The target is C-type lectin domain family 18 member A, and the binder is a helical minibinder of 67 residues.

Target sequence: MCVQCLHGRFKEEECSCLCDVGYGGAECAEKVQFPFHSCDVMIDGDCFMVSSDTDTYYGAKSQCQDRRGVLVPIHNQKVQDILAFYLSQLETSNEVTNTDFETRNFWIALTYKPLRDSFRWDTGEIPRFSSFAFGQPDNQGFGNCVELQASSAFNWNDQRCKTQNRYICLHAAKHIAQWEDGS

Starting binder: MKRLRRIIRKIEIEFERYYKKQMREAEKMAKEITNDPEIQRQFLEFKEKQLRARFNKQLKAVKKALQ

Here is the predicted structure of the unmutated complex.
């Protein structure tokens, strides 16, 4: 018996907890304080916040954690489609110049694990859903990290982890309405 | 040449089936997202663009591999 999960589900493979949205810590016993008044995108009660700054992959992961969220995993087509559409609307609104085209890409919580020879979410889970362009990842890349790529309508692209990208953080939305009013 | 055209046609048929399925789901999702018909139209236009982007990269990869 490894851990007890209070507000989460036990994952036997990893001997760890997958916390419910809004909870953290080894046993999912700690409420995550939501750092924002409103979400950029709300999907099925989950809050997604799009960064205005850029960072490396691991920098972005740390930034989301510092804001009491996680770098976004995308587990299904609904989340992918809504996020990608939202990002496309930002491009239209902001009149982006060609010189900064690549800085409009966004990190997601998917990386290649060499010892496992597979791409996995930060939780260790193998993706059951993929939005890579057909035929990718093509094993030609030195990119171990995954971005939503603007030039491909925000489909997934493997990219070098030291690349500077914006990023998307996922935050627990079930407690947002209550805590934003009372916190 | 004849082999390349046959492979491309197979990919196009598979894409058409995938495209139909994805657009049916996207139509449902557009209605869940908004009641505004213009936003629904924009969502569906973008979804088609996204699907075409996935397909076009596959076609380029196949053409490269068969050269």
């Amino acid at each position: 018996m490894c851990v007890q999960c209070l507000h989460g589900r036990f994952k036997e493979e990893e001997c760890s907890c997958l916390c419910d949205v809004g909870y953290g810590g080894a046993e999912c016993a700690e409420k995550v304080q939501f750092p924002f008044h409103s979400c950029d995108v709300m999907i099925d009660g989950d809050c997604f916040m799009v960064s205005s700054d850029t960072d490396t992959y691991y920098g972005a992961k740390s930034q989301c954690q510092d804001r009491r969220g996680v770098l976004v995993p995308i587990h299904n087509q609904k989340v992918q489609d809504i996020l990608a559409f939202y990002l496309s609307q930002l491009e239209t609104s902001n009149e982006v110049t060609n010189t900064d085209f690549e800085t409009r890409n966004f990190w997601i919580a998917l990386t290649y694990k060499p010892l496992r020879d597979s791409f996995r979410w930060d939780t260790g889970e193998i993706p059951r859903f993929s939005s890579f362009a057909f035929g990718q990842p093509d094993n030609q890349g030195f990119g171990n990290c995954v971005e939503l790529q603007a030039s491909s309508a925000f489909n997934w692209n493997d990219q070098r982890c030291k690349t500077q990208n914006r990023y998307i953080c996922l935050h627990a939305a079930k407690h947002i309405a209550q805590w934003e009013d009372g916190s | 040449m004849k082999r390349l055209r046959r492979i491309i046609r197979k990919i196009e048929i598979e894409f058409e089936r995938y495209y139909k399925k994805q657009m049916r789901e996207a139509e449902k999702m557009a209605k869940e997202i908004t009641n505004d018909p213009e936003i629904q139209r924009q969502f569906l236009e973008f979804k088609e663009k996204q699907l075409r982007a996935r397909f076009n990269k596959q076609l380029k990869a196949v053409k490269k591999a068969l050269q």

The target's site has a helical part, including Q77, K78, D81, I82 and F85. It also takes in a loop from S130 to F134 and a nearby stretch from S152 to N155. The binder's second helix runs across all three, while its first helix mainly meets the helical part.

Every structure and outcome here is a prediction, with no measured affinity behind it. Each step makes replacements in the running best, which begins as the starting binder.

## Step 1: K47R and R54M

Would K47R with R54M make the binder better? Prediction: probably not; it looks far worse.

Binder R47 keeps the lysine's salt bridge to target D81. The larger change is at binder position 54, where arginine hydrogen-bonds to the backbone of target S130, F132 and F134 and packs against the loop and N155. Methionine only grazes this area. Its side chain has no hydrogen-bond donors, which likely explains much of the drop.

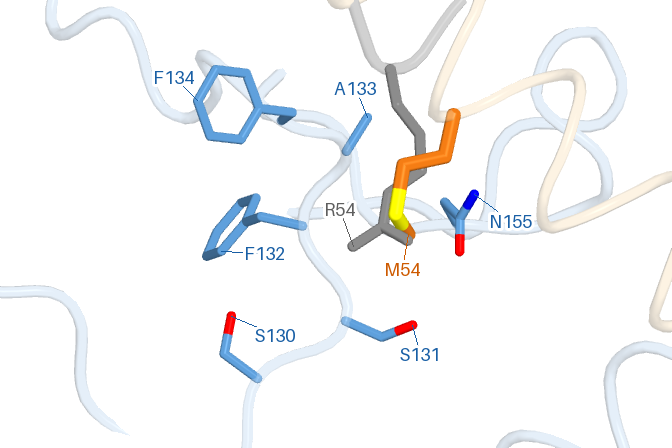
R54M beside target S130 to F134 and N155, with the old side chain in gray, the new one in orange and target residues in blue. The close-ups each come from a single predicted structure, whose polar contacts are dashed; the text follows the consensus of the predictions, so the two can differ.

## Step 2: R54Q and F55K

What verdict would you give R54Q with F55K? Prediction: strongly unfavourable; binding goes far down.

Glutamine can donate hydrogen bonds, but it is shorter than arginine and here only brushes target F134 and N155. Binder position 55 gives up a faint touch on target F134, and binder M29 loses target D81. Losing the hold on the loop is the likeliest cost.

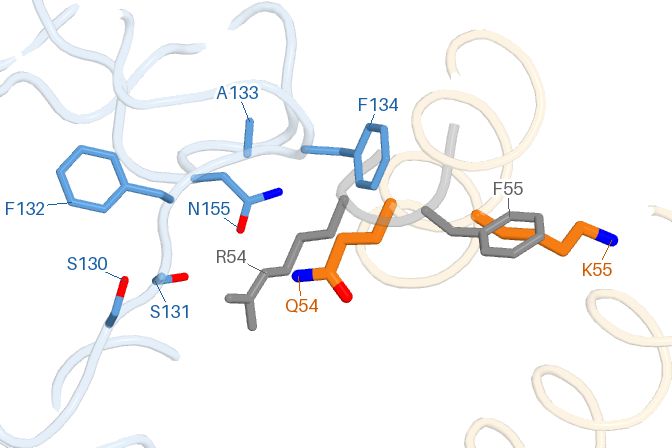
R54Q and F55K, with target S130 to F134 and N155.

## Step 3: F43M and R54D

Would the variant with F43M and R54D be preferred over the running best? Prediction: no, the running best binds far better.

Binder F43 normally lies against target D81 and F85. This variant cannot be placed reliably, so there are no new contacts to read. A short, negative aspartate is a poor chemical match for backbone carbonyls, though either replacement could contribute.

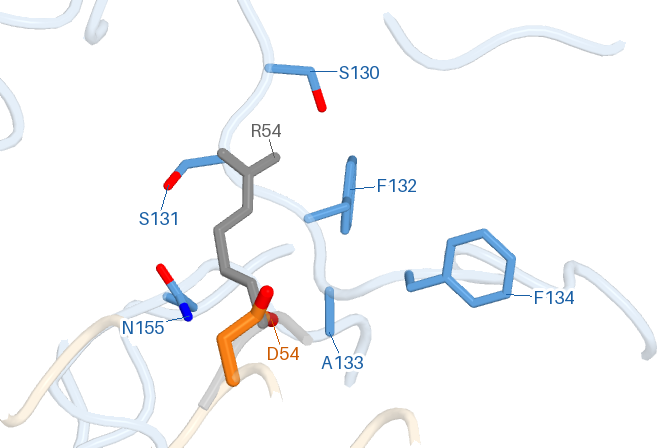
R54D, with target S130 to F134 and N155.

## Step 4: F46Q and R54G

What happens to binding if we go with F46Q and R54G? Prediction: it gets weaker.

Binder F46 covers target A84, F85, S88 and A153. Glutamine keeps F85 and S88 and hydrogen-bonds to the A153 backbone, while binder Q50 trades A153 for a new bond to target N155. Glycine leaves position 54 with no side chain for the loop. The new polar contacts apparently cannot cover the losses.

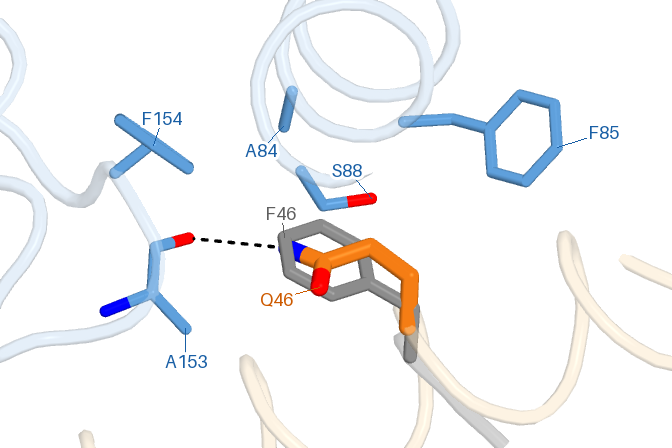
F46Q, with target A84, F85, S88, A153 and F154.

## Step 5: I33V and Q50L

Would I33V with Q50L improve the binder? Prediction: probably not; it looks worse.

Binder V33 still meets target I82. Leucine at binder position 50 rests on target A153 but loses the glutamine residue's hydrogen bonds to A153 and N155. The binder shifts, making some new contacts while its Y18 leaves target F134 and its A53 leaves target S152. This suggests that position 50 benefits from a polar group.

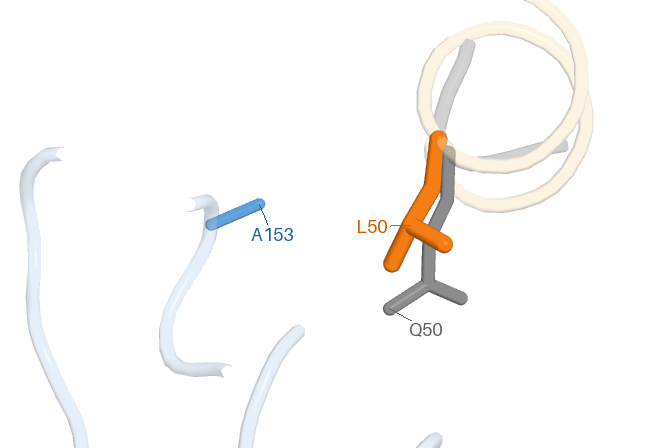
Q50L beside target A153, with the old binder laid onto the new pose.

## Step 6: F46M and K49N

What is the verdict on F46M with K49N? Prediction: unfavourable; binding goes down.

Binder M46 keeps target A84 and F85 and reaches D81, but lets go of S88 and A153. Binder position 49 hardly meets target A153 with either side chain. A flexible methionine probably fills this patch less well than a broad ring.

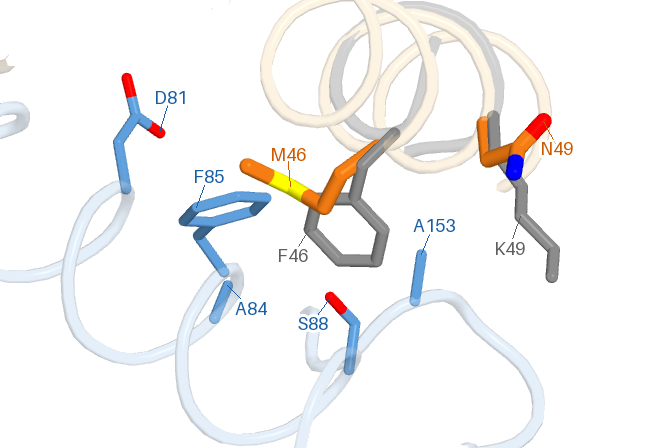
F46M and K49N with target D81, A84, F85, S88 and A153, the old binder laid onto the new pose.

## Step 7: F43Q and R54K

Would F43Q with R54K be preferred over the running best? Prediction: no, the running best binds much better.

Binder K54 stays positive and lies against target A133, F134 and N155, yet the backbone hydrogen bonds disappear. Binder Q43 keeps target F85 but loses D81, and the salt bridge from binder E32 to target K78 goes too. Charge alone seems no substitute for arginine's forked tip, although position 43 may share the cost.

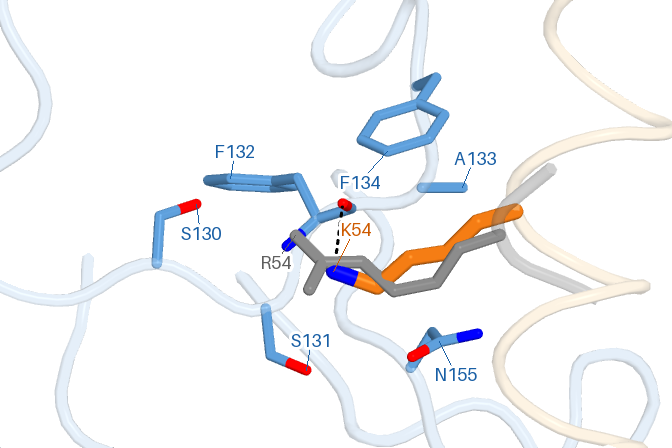
R54K, with target S130 to F134 and N155.

## Step 8: F43Y and F55Y

What happens to binding with F43Y and F55Y? Prediction: it weakens.

Binder Y43 keeps the ring's contacts with target D81 and F85 and adds a hydrogen bond to D81. Binder Y55 remains marginal at target F134, and binder M29 loses target D81. The contacts do not clearly explain the decline, and an added hydrogen bond does not guarantee a gain.

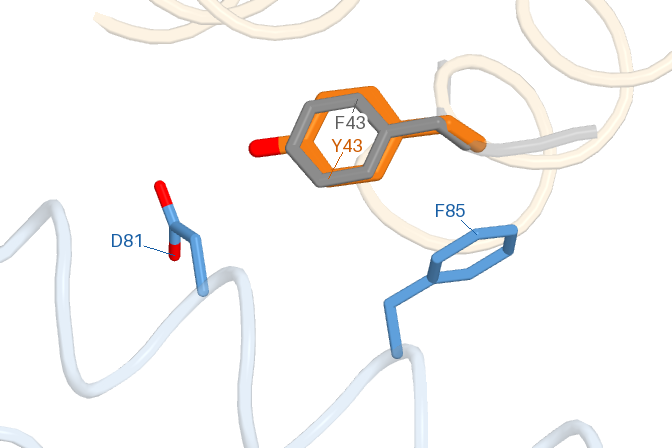
F43Y, with target D81 and F85.

## Step 9: F46L and R54Q

Would F46L with R54Q make a better binder? Prediction: probably not; it looks worse.

Binder L46 reaches the same target residues as phenylalanine. Unlike in step 2, binder Q54 hydrogen-bonds to target S131 and N155 and keeps the backbone link to F134, while binder K57 switches from target Q149 to N157. Arginine's bonds to the target's S130 and F132 backbone are still missing, which may be the shortfall.

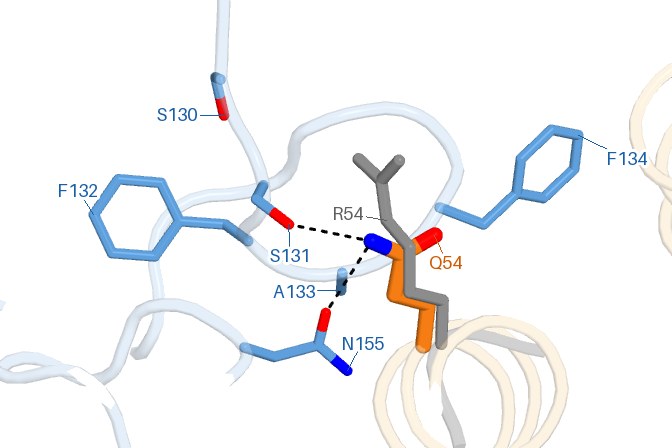
R54Q, with target S130 to F134 and N155.

## Step 10: F46V and R54L

What verdict would you give F46V with R54L? Prediction: unfavourable; binding drops.

The smaller binder V46 holds target F85 and S88 but no longer reaches A84 or A153. Binder L54 sits against target A133 and N155 without hydrogen bonds, and binder Y18 loses target F134. Binder Q50 gains a bond to target N155, seemingly too little to compensate.

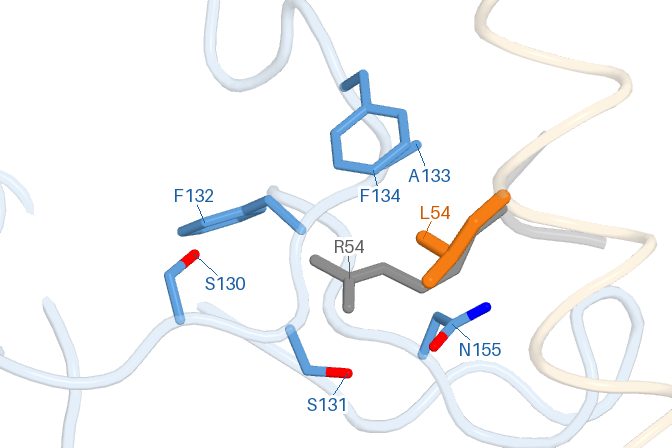
R54L, with target S130 to F134 and N155.

## Step 11: Y19Q and M29I

Would the variant with Y19Q and M29I be preferred over the running best? Prediction: yes, it binds better.

Binder position 19 has no lasting target contact before or after. At binder position 29, isoleucine keeps target K78 and I82 and exchanges D81 for Q77, while binder F43 picks up target I82. A branched hydrophobic side chain may fit this helix more snugly, though Y19Q could help indirectly. Both replacements carry forward.

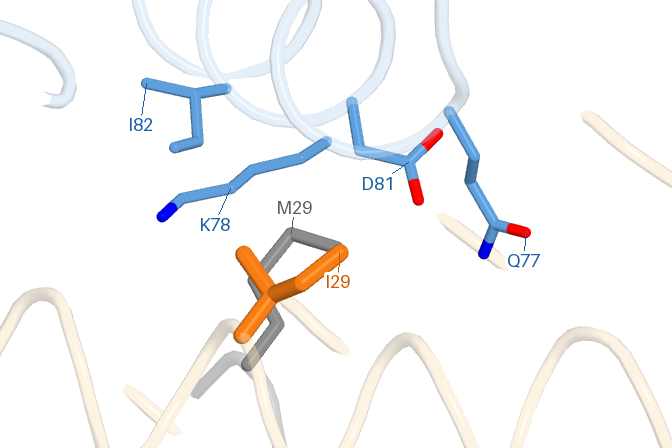
M29I, with target Q77, K78, D81 and I82.

## Step 12: Q50Y and A53V

What happens to binding if we go with Q50Y and A53V? Prediction: it improves.

Binder Y50 gives up glutamine's bond to the target's A153 backbone, but hydrogen-bonds to Q77 and S131 and packs against Q80, A153 and N155. It thus joins the target's helix to its loop. Binder V53 meets target S152, as alanine did.

Binder R54 gains bonds to the target's S131 backbone and N155 while losing its packing on A133 and F134, and binder Y18 also leaves F134. Tyrosine's long reach and polar tip plausibly help, though valine may contribute. Both replacements join the running best.

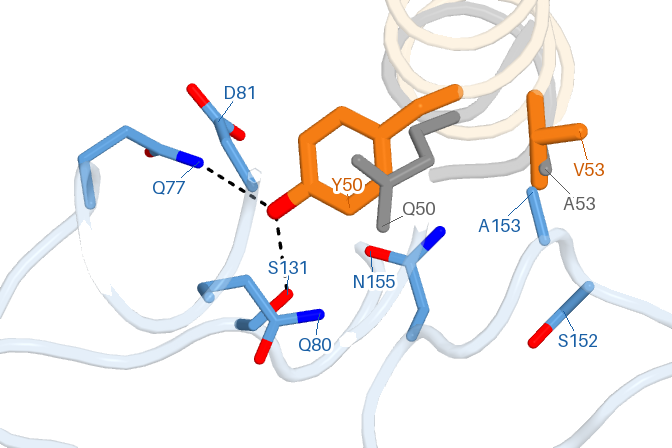
Q50Y and A53V, with target Q77, Q80, D81, S131, S152, A153 and N155.

## Step 13: Q22L and F43M

Would Q22L with F43M make the binder better? Prediction: probably not; it looks far worse.

Binder position 22 only skims target Q77 either way, and binder M43 keeps target F85 but loses D81. The binder moves, picking up target C19 and V32 outside the site. Its Y50 loses the bond to target Q77, and its R54 loses those to target S131 and N155. The ring at position 43 may help hold the binder in register.

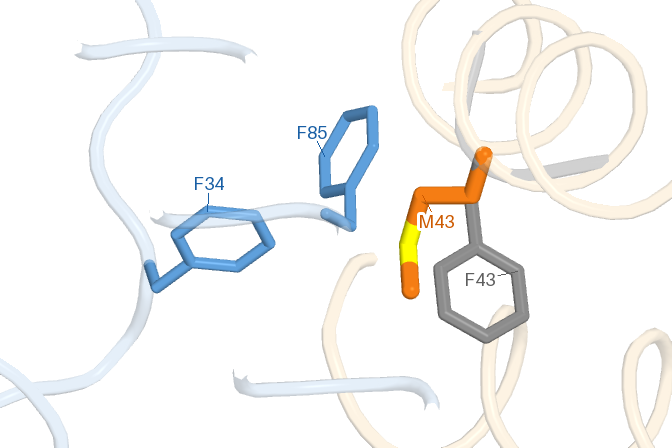
F43M with target F34 and F85, the old binder laid onto the new pose.

## Step 14: E25Q and F43M

What is the verdict on E25Q with F43M? Prediction: unfavourable; binding goes down.

Binder position 25 stays out of steady contact with the target. Binder M43 again keeps target F85 and loses D81, this time without the wider rearrangement. The recurring loss points to a real role for phenylalanine, although neither step tests F43M alone.

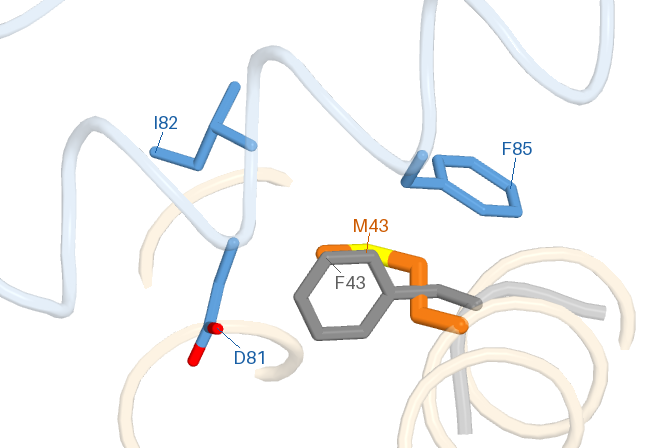
F43M, with target D81, I82 and F85.

## Step 15: R54Y and K57A

Would R54Y with K57A be preferred over the running best? Prediction: no, the running best binds far better.

Binder Y54 only grazes target F132 and N155, losing arginine's bonds to S131, F132 and N155. Binder A57 meets target F134 where lysine met A133. A rigid ring with a single hydroxyl probably cannot reproduce arginine's spread of donors.

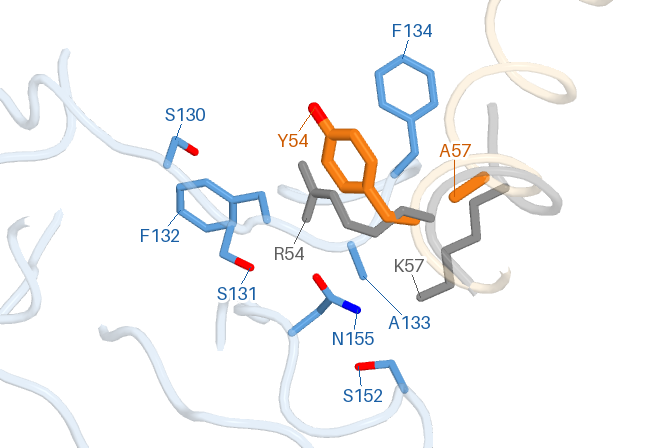
R54Y and K57A, with target S130 to F134, S152 and N155.

## Step 16: Y50Q and R54Y

What happens to binding with Y50Q and R54Y? Prediction: it gets weaker.

Back as glutamine, binder position 50 regains its bond to the target's A153 backbone but loses those to Q77 and S131. Binder Y54 lies against target A133 and F134 without hydrogen bonding, and binder K57 loses A133. Tyrosine's value appears to depend on where it sits.

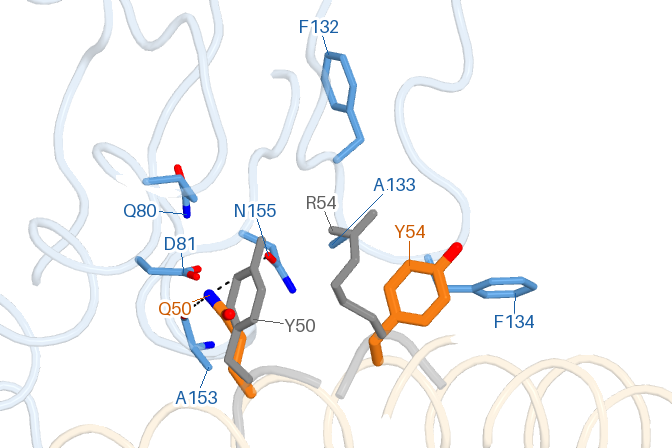
Y50Q and R54Y, with target Q80, D81, F132 to F134, A153 and N155.

## Step 17: Q22K and Q42K

Would Q22K with Q42K improve the binder? Prediction: probably not; it looks worse.

Binder K22 loses a faint touch on target Q77, and binder K42 rests on target F85 just as glutamine did. Both add positive charge without forming a salt bridge, but these small contact changes leave the decline unexplained.

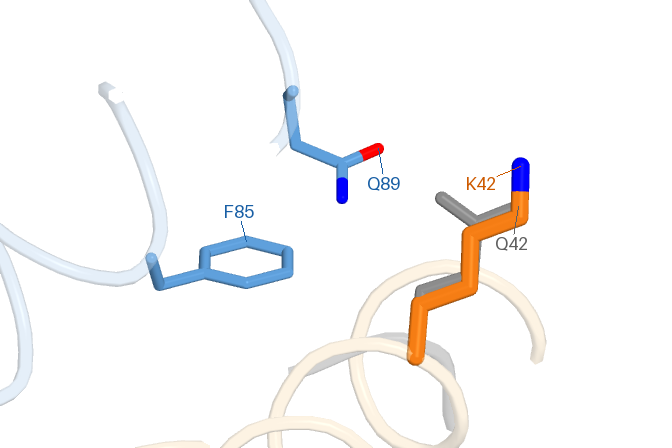
Q42K, with target F85 and Q89.

## What this target wants

The best design overall comes from step 12 and carries Y19Q, M29I, Q50Y and A53V. It is predicted to bind better than the starting binder, with a confidently modelled interface.

Final binder: MKRLRRIIRKIEIEFERYQKKQMREAEKIAKEITNDPEIQRQFLEFKEKYLRVRFNKQLKAVKKALQ

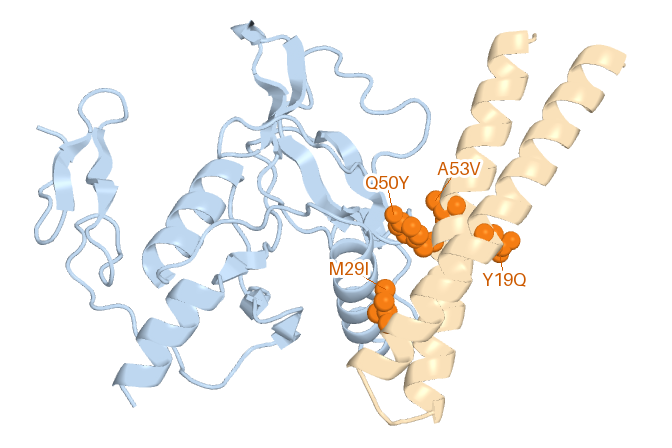
The final complex, with the target in pale blue, the binder in pale orange and side chains that differ from the start as orange spheres.

Along the target's helix, the predictions favor a hydrophobic face. Binder I29 and I33 meet target I82, while binder I39, F43 and F46 gather around target F85. Every variant that replaces either phenylalanine fares worse, though always alongside another replacement. Salt bridges from binder E32 to target K78 and from binder K47 to target D81 border this face.

At the target's loop, the predictions favor long side chains that can hydrogen-bond. Binder R54 reaches the backbone of target S131 and F132 as well as N155, and no variant lacking it keeps up. Binder Y50 links target Q77 to S131, with binder V53 alongside on target S152.

The predictions argue against trading R54 for mere charge or bulk, putting a purely hydrophobic side chain such as leucine at binder position 50, or shrinking or adding polarity to the rings at binder positions 43 and 46.